# Minibinder variants against a bacterial histidine kinase

The target is a bacterial histidine kinase, and the sequence used here may be a single domain of it. Its binding site combines an extended loop, a smaller neighbouring loop and one face of a helix.

Target sequence: MLTVKDVMVPEVVTISPYSTLREALSMMKERQVKSLVVERQHAHDAYGMLSYRELLDTVVAQEGDVDLLNVYDAATIPAITVNEQLSVRQAAALMSRYHLSRLIVVEGNQLVGLLAMNDILARLMEELT

The starting design is an 89-residue minibinder: HSKDKKVELVSINFSEKDGKLYASYEYFIYSPEEPEGISKYYKLIADLKTGEVVLAAEDMERVLEVFRILGITEEDIEKLIEKLKEEVQ

A model of the two together, with the target as the first chain:
Amino acid sequence: MLTVKDVMVPEVVTISPYSTLREALSMMKERQVKSLVVERQHAHDAYGMLSYRELLDTVVAQEGDVDLLNVYDAATIPAITVNEQLSVRQAAALMSRYHLSRLIVVEGNQLVGLLAMNDILARLMEELT
Amino acid sequence: HSKDKKVELVSINFSEKDGKLYASYEYFIYSPEEPEGISKYYKLIADLKTGEVVLAAEDMERVLEVFRILGITEEDIEKLIEKLKEEVQ
Repeated sequence: MLTVKDVMVPEVVTISPYSTLREALSMMKERQVKSLVVERQHAHDAYGMLSYRELLDTVVAQEGDVDLLNVYDAATIPAITVNEQLSVRQAAALMSRYHLSRLIVVEGNQLVGLLAMNDILARLMEELT
Repeated sequence: HSKDKKVELVSINFSEKDGKLYASYEYFIYSPEEPEGISKYYKLIADLKTGEVVLAAEDMERVLEVFRILGITEEDIEKLIEKLKEEVQ
């Protein structure tokens, strides 16, 4: 059975919720990623997600000032998380139900990876050929 | 008892372990008097072999109050349970 661990990417690019949106955009460009996991600052804080969608809405649609707005102003918080043992079938169902392209992977409250829809689809396409 | 208490949803986690699927929701409950607060959890647990689904919580009364504050209805919970049952089948 294919699990999240089998498909996830363990290297995750993170950012502080208190960083500016300009810093976030610069990091996404430099690291060549289209999403950032928003760090927890305290044990009771949520993980968040800042992706192309949040930035398009906040910066372009709403004309937000990237120097005045912080990551927490735009990010989706709390983001949905999963564990490594979750089946890819269940992960795909969650992505479909909640209209998500990515899931944050945690184990024992520790960030361990990121699962993207494209990673699942790529694995399926390999199996079809 | 304090009517100044605030509740924040701080985690939504879906996990699988030992043939069971867990949908876990973590809430942080705090007040001006107790800003360091406390976390509470509720879980939907589905047995992937039998398809049985149960709701478990550390403090059911506080979980129900959190549901009310966040606008999570009994209908929403029932839909989640039904969806988990479908994914078990």

The binder's first strand runs along the target's extended loop, Pro78 to Ser87, pairing backbones with Thr81 and Asn83. The smaller target loop holds His44 to Ala46, and the target helix presents residues from Arg89 to Tyr98. All structures here are predictions, and every outcome is computed from them rather than measured.

## 1. Phenylalanine 28 to lysine

Mutating binder phenylalanine 28 to lysine gives a candidate that ranks worse than the start. Phe28, on the second strand, rests against target His44, whereas the lysine variant cannot be placed reliably on the target. A flexible, charged chain is probably a poor substitute for the flat ring.

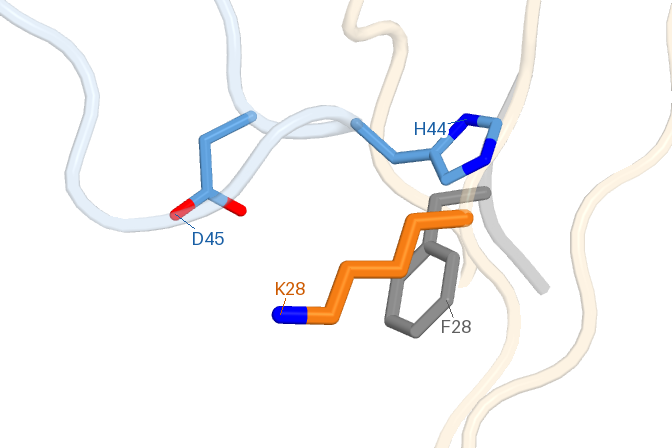
Phenylalanine 28 to lysine near target His44 and Asp45, with the old side chain gray, the new one orange and target residues blue. Only one of the repeated predictions is pictured each time, with dashes for its possible hydrogen bonds; a bond that most other predictions lack is treated as absent in the text.

## 2. Valine 10 to tyrosine

With valine 10 mutated to tyrosine, the binder ranks worse, so the start remains the best design so far. Val10 lies on the first strand against target His44. Tyrosine leaves the binding arrangement uncertain, perhaps because its ring is too bulky for this spot.

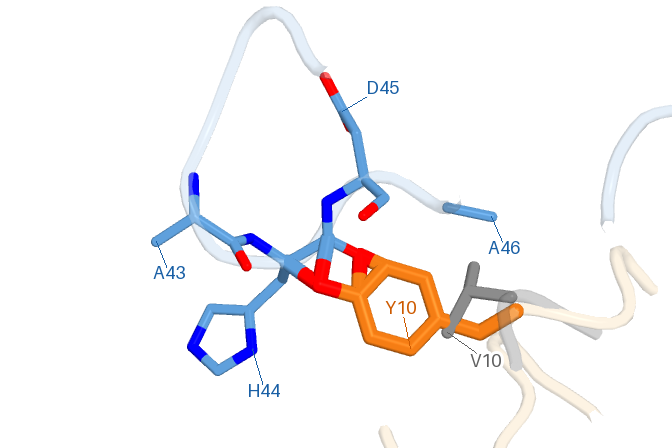
Valine 10 to tyrosine, beside target Ala43, His44, Asp45 and Ala46.

## 3. Glutamate 8 to lysine

Changing binder glutamate 8 to lysine makes the design rank better. Glu8, on the first strand, has no consistent partner, while Lys8 forms a salt bridge with target Asp45. Offering a positive charge to this acidic residue plausibly explains the gain, and the mutation is carried forward.

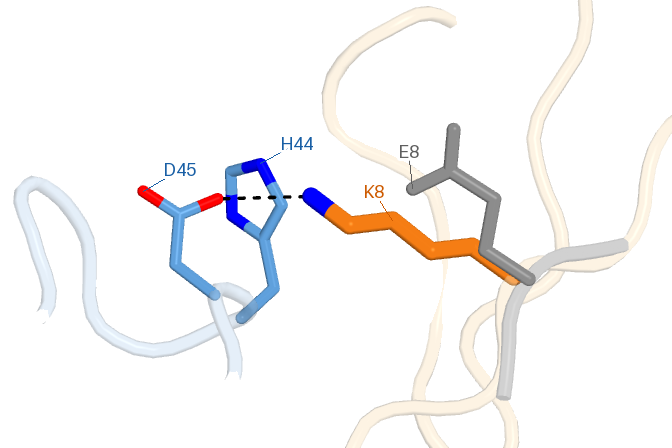
Glutamate 8 to lysine, beside target His44 and Asp45.

## 4. Valine 10 to methionine

This candidate mutates binder valine 10 to methionine and ranks far worse than the best design so far. Where valine sits against target His44, methionine yields no dependable model of the complex. Together with the tyrosine result, this suggests that the position suits a compact, branched side chain that favors strand geometry.

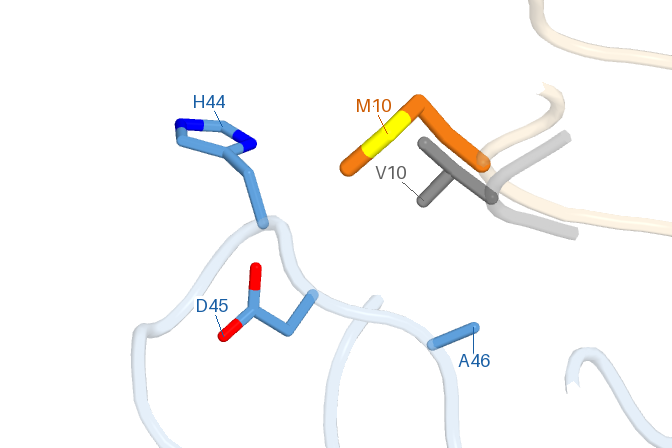
Valine 10 to methionine, with target His44, Asp45 and Ala46.

## 5. Binder positions 13, 16 and 28

Combining asparagine 13 to histidine, glutamate 16 to serine and phenylalanine 28 to tyrosine, this candidate ranks worse and is set aside. Binder His13 still hydrogen bonds to target Thr81 and adds packing along Thr81 to Asn83, while binder Tyr28 stays against target His44.

Binder Ser16 keeps the contacts with target Asn83 and Leu86 but loses glutamate's hydrogen bonds to target Ser87. Its shorter reach may be the cost, though none of the mutations is tested alone.

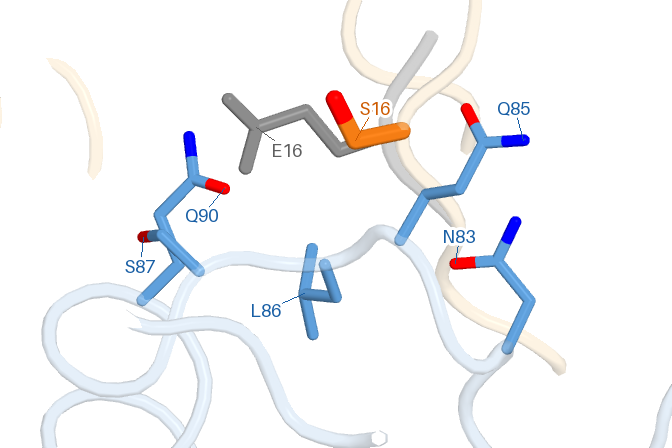
Glutamate 16 to serine, near target Asn83, Leu86 and Ser87.

## 6. Glutamate 87 to leucine

The design ranks far better when binder glutamate 87 is mutated to leucine. In the best design so far, Glu87 on the second helix forms a salt bridge with target Arg97. Leucine instead nestles against target Ala93, Leu94 and Arg97, and binder Phe14 gains contact with target Tyr98. Covering this largely nonpolar patch appears to be worth more than the charge pair. Leu87 is carried forward alongside Lys8.

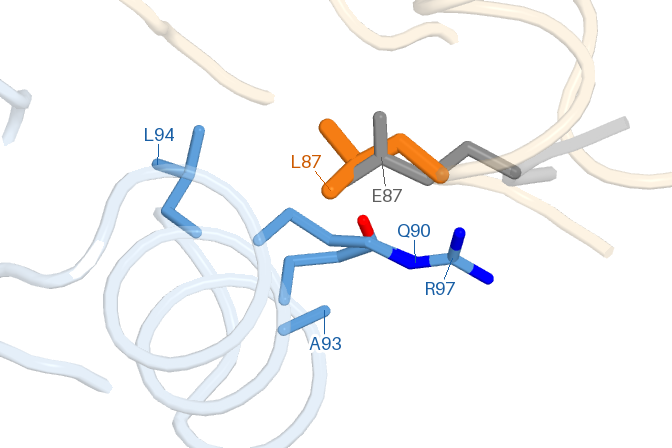
Glutamate 87 to leucine, with target Gln90, Ala93, Leu94 and Arg97.

## 7. Binder positions 13, 21 and 88

Asparagine 13 to tryptophan, leucine 21 to arginine and valine 88 to serine together rank far worse. Beforehand, binder Asn13 hydrogen bonds to target Thr81, and binder Leu21 and Val88 graze the target around Gln90. Afterwards, no convincing complex is predicted. Added bulk or the loss of nonpolar side chains that support the binder's fold could be responsible, but the effects cannot be separated.

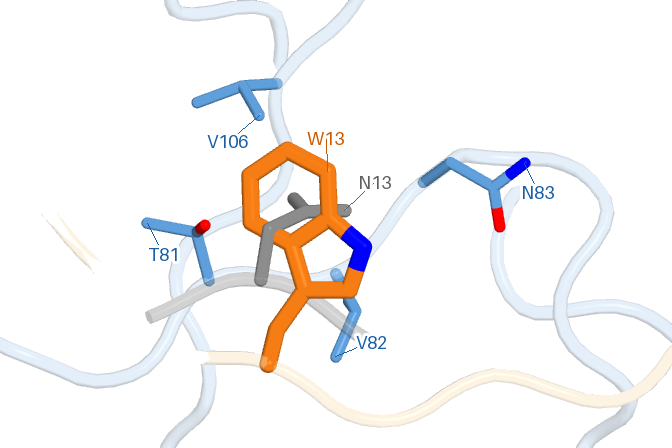
Asparagine 13 to tryptophan, overlaid on the earlier design's pose, with target Thr81, Val82, Asn83 and Val106.

## 8. Leucine 87 to methionine

Mutating binder leucine 87 to methionine leaves the ranking about the same. Methionine covers target Ala93, Leu94 and Arg97 just as leucine does, suggesting that nonpolar character matters more here than exact shape. Leucine stays.

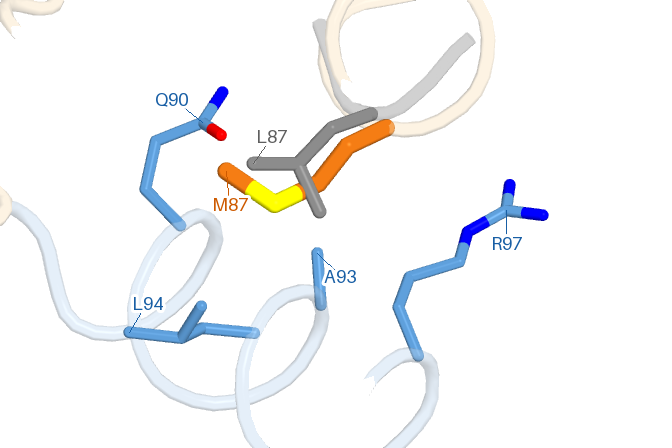
Leucine 87 to methionine, with target Gln90, Ala93, Leu94 and Arg97.

## 9. Binder positions 24, 40 and 81

With serine 24 to asparagine, lysine 40 to alanine and isoleucine 81 to alanine, the candidate ranks better. These positions lie on the second strand, third strand and second helix respectively, and none touches the target consistently before or after. Binder Gln89 even loses a backbone hydrogen bond to target Arg89, so the contacts do not explain the gain. All three mutations are carried forward.

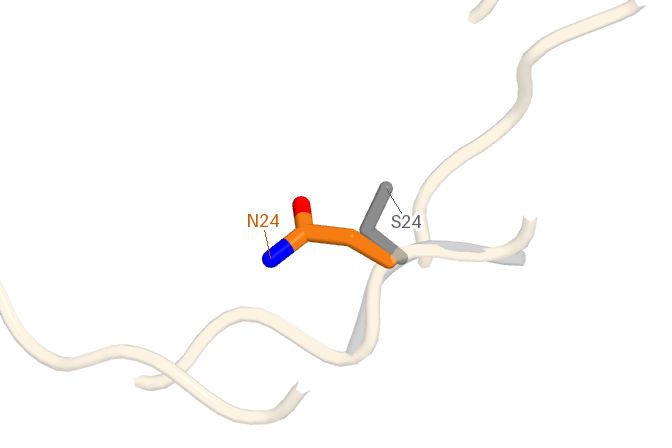
Serine 24 to asparagine, with no target residue near enough to be drawn.

## 10. Phenylalanine 28 to asparagine

The binder ranks worse after mutation of phenylalanine 28 to asparagine. Asn28 still touches target His44 and adds a hydrogen bond to its backbone. However, binder Lys8 loses both its packing against target His44 and its salt bridge with Asp45. The new hydrogen bond seems not to repay that disruption, and Phe28 stays.

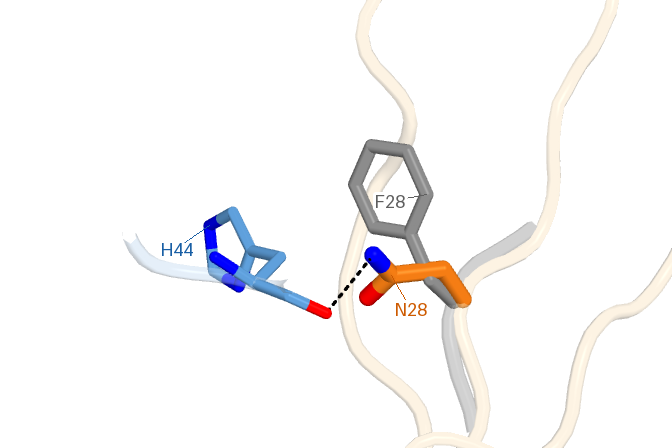
Phenylalanine 28 to asparagine, beside target His44.

## 11. Binder positions 10, 12 and 86

This candidate carries valine 10 to leucine, isoleucine 12 to alanine and glutamate 86 to arginine, and it ranks far worse. Binder Leu10 keeps contact with target His44 and also reaches Asp45. Binder Ala12 retains backbone pairing with target Thr81 but gives up isoleucine's packing against Ile80.

On the binder's second helix, Arg86 only brushes target Arg97, with which glutamate forms a salt bridge. The lost nonpolar contact and the meeting of like charges are both plausible costs, though neither is isolated.

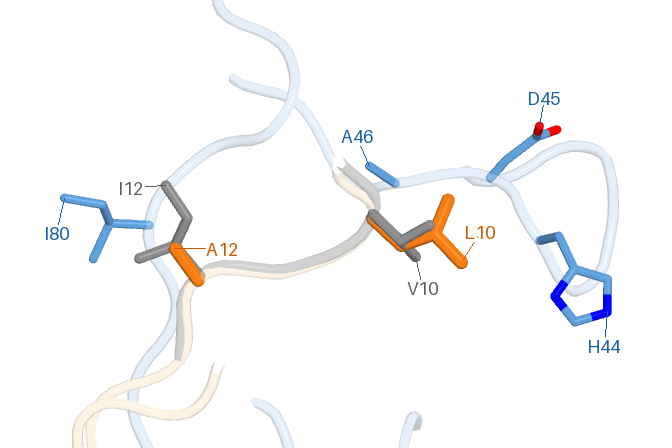
Isoleucine 12 to alanine and valine 10 to leucine, with target His44, Asp45, Ala46 and Ile80.

## 12. Binder positions 8, 28 and 87

Mutating lysine 8 to glutamate, phenylalanine 28 to arginine and leucine 87 to lysine makes the design rank far worse. Binder Glu8 loses target His44 and Asp45, and binder Arg28 no longer holds His44. Binder Lys87 trades packing on the target helix for a backbone hydrogen bond to Arg97.

The links from binder Glu16 to target Ser87 and from binder Glu86 to target Arg97 also suffer. New contacts by binder Val10, Leu21 and Tyr41 suggest a shifted fit that does not compensate.

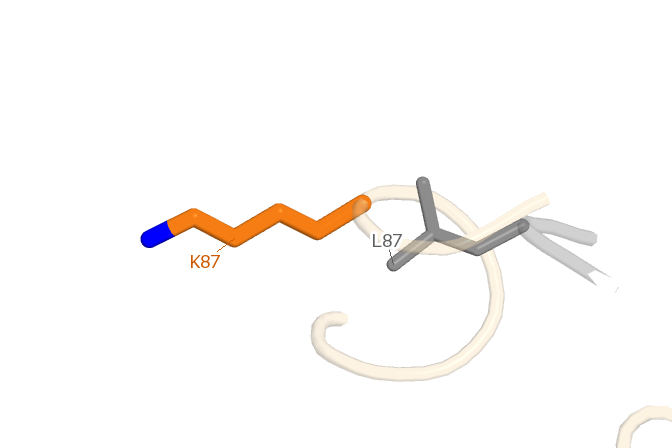
Leucine 87 to lysine, with the old binder overlaid on the new pose and no target residue close enough to be drawn.

## 13. Asparagine 13 to phenylalanine

Binder asparagine 13 to phenylalanine ranks about level with the best design so far. A hydrogen bond to target Thr81 gives way to packing across Thr81, Val82 and Asn83, and binder Gln89 regains its backbone hydrogen bond to target Arg89. The exchange appears even, so this position can accommodate a ring. Asn13 is retained.

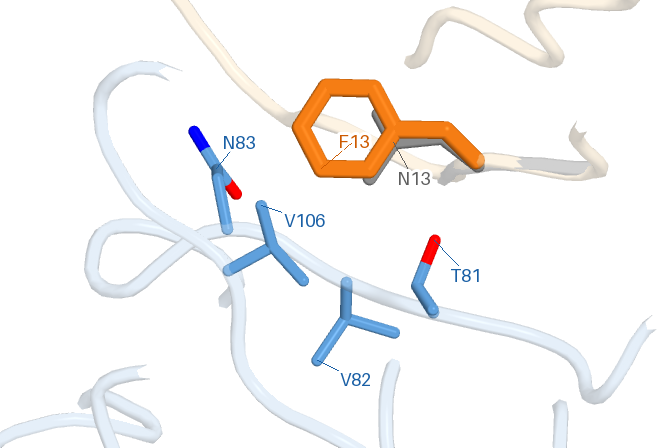
Asparagine 13 to phenylalanine, with target Thr81, Val82, Asn83 and Val106.

## 14. Binder positions 21, 28 and 86

Together, leucine 21 to tyrosine, phenylalanine 28 to tyrosine and glutamate 86 to lysine rank worse. Binder Tyr21 makes fuller contact with target Leu86 and Gln90, and binder Tyr28 remains on target His44. Binder Lys86 loses the salt bridge to target Arg97, binder Leu87 slips off that arginine, and binder Glu16 loses a hydrogen bond to target Ser87. As in candidate 11, a positive charge at binder position 86 is a suspect, but the other mutations may contribute.

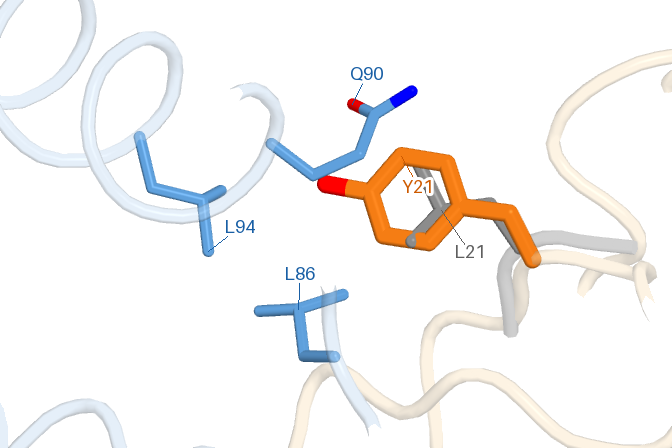
Leucine 21 to tyrosine, near target Leu86, Gln90 and Leu94.

## 15. Phenylalanine 14 to serine

Changing binder phenylalanine 14 to serine produces a candidate that ranks far worse. Phe14 lays its ring against target Ile80, Leu94 and Tyr98 while its backbone pairs with Thr81 and Asn83. With serine, the prediction finds no reliable placement. The ring probably anchors the strand between the target's loop and helix, a job that a small polar group cannot do.

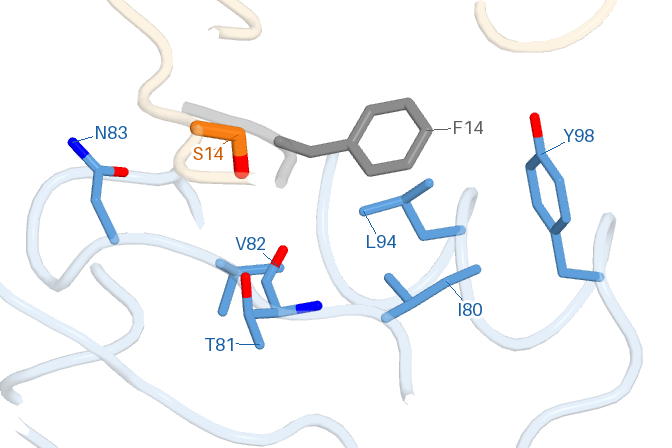
Phenylalanine 14 to serine, overlaid on the earlier design's pose, with target residues including Ile80, Leu94 and Tyr98.

## 16. Glutamate 16 to proline

The binder ranks far worse with glutamate 16 mutated to proline. Glu16 makes a backbone hydrogen bond to target Asn83, leans on Leu86 and hydrogen bonds to Ser87, whereas the proline variant has no well-defined bound position. Proline lacks both a backbone amide hydrogen and a polar side chain, so it likely disrupts these bonds and may bend the strand.

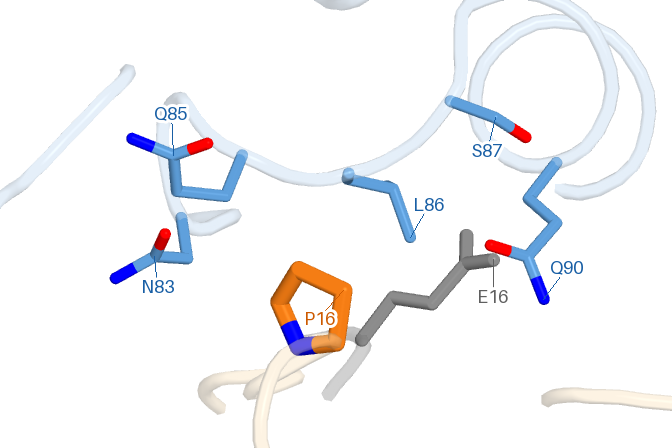
Glutamate 16 to proline, near target Asn83, Leu86 and Ser87.

## 17. Binder positions 9, 11 and 14

A candidate with leucine 9 to tyrosine, serine 11 to histidine and phenylalanine 14 to isoleucine ranks far worse. Binder Tyr9 leaves target Pro78 for His44 and Asp45. Binder His11, replacing a serine that skims target Thr81, packs along His44 to Ala46 and hydrogen bonds to their backbone. Meanwhile, binder Lys8 and Val10 lose their hold on that loop.

Binder Ile14 preserves the backbone pairing and contact with target Leu94 but misses Ile80 and Tyr98. The smaller anchor and the rearranged loop contacts may share the blame.

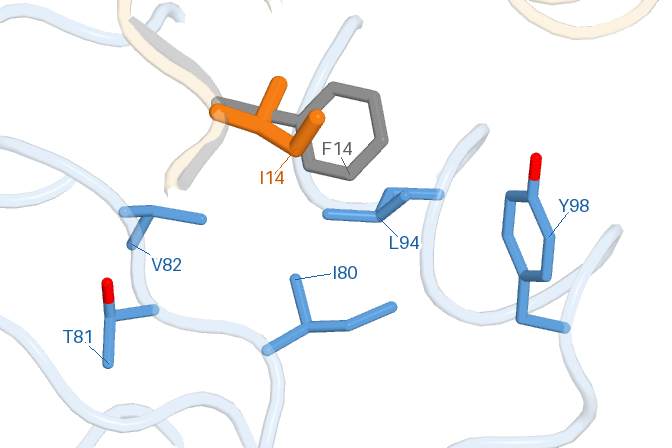
Phenylalanine 14 to isoleucine, with target Ile80, Thr81, Val82, Leu94 and Tyr98.

## 18. Leucine 48 to phenylalanine

The ranking is essentially unchanged by binder leucine 48 to phenylalanine. This loop position goes from grazing target Gln90 to resting against it, and binder Leu87 gains a backbone hydrogen bond to the same residue. Extra contact with this polar side chain seems to add little, and the mutation is not kept.

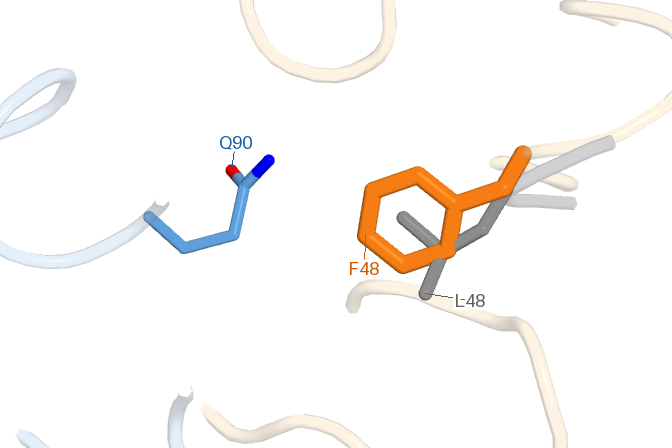
Leucine 48 to phenylalanine, beside target Gln90.

## The final design

Candidate 9 is the best overall, ranking far better than the start with a confidently predicted interface. It carries glutamate 8 to lysine, serine 24 to asparagine, lysine 40 to alanine, isoleucine 81 to alanine and glutamate 87 to leucine.

Final sequence: HSKDKKVKLVSINFSEKDGKLYANYEYFIYSPEEPEGISAYYKLIADLKTGEVVLAAEDMERVLEVFRILGITEEDIEKLAEKLKELVQ

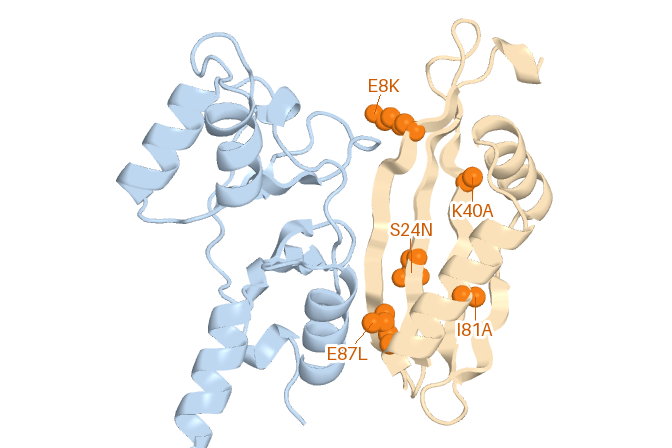
The final complex, with the target pale blue, the binder pale orange and side chains that differ from the start as orange spheres.

## What this target wants from a binder

The predictions favor a strand that pairs with the backbone of target Thr81 and Asn83 and sets an aromatic anchor, binder Phe14, against target Ile80, Leu94 and Tyr98. Combined mutations also suggest keeping a sizeable nonpolar residue at binder position 12, and a glutamate at 16 to reach target Ser87. Binder position 13 accepts either asparagine or phenylalanine.

Against the target helix, the models favor leucine or methionine at binder position 87 and, less certainly, glutamate at 86 to pair with target Arg97. At the target's His44 and Asp45, they favor binder Lys8, a compact Val10 and the ring of Phe28.

The predictions argue against serine at binder position 14, proline at 16, tyrosine or methionine at 10, lysine or asparagine at 28, and glutamate at 8 or 87. Added contacts do not reliably raise the ranking, especially when they come at the expense of existing ones.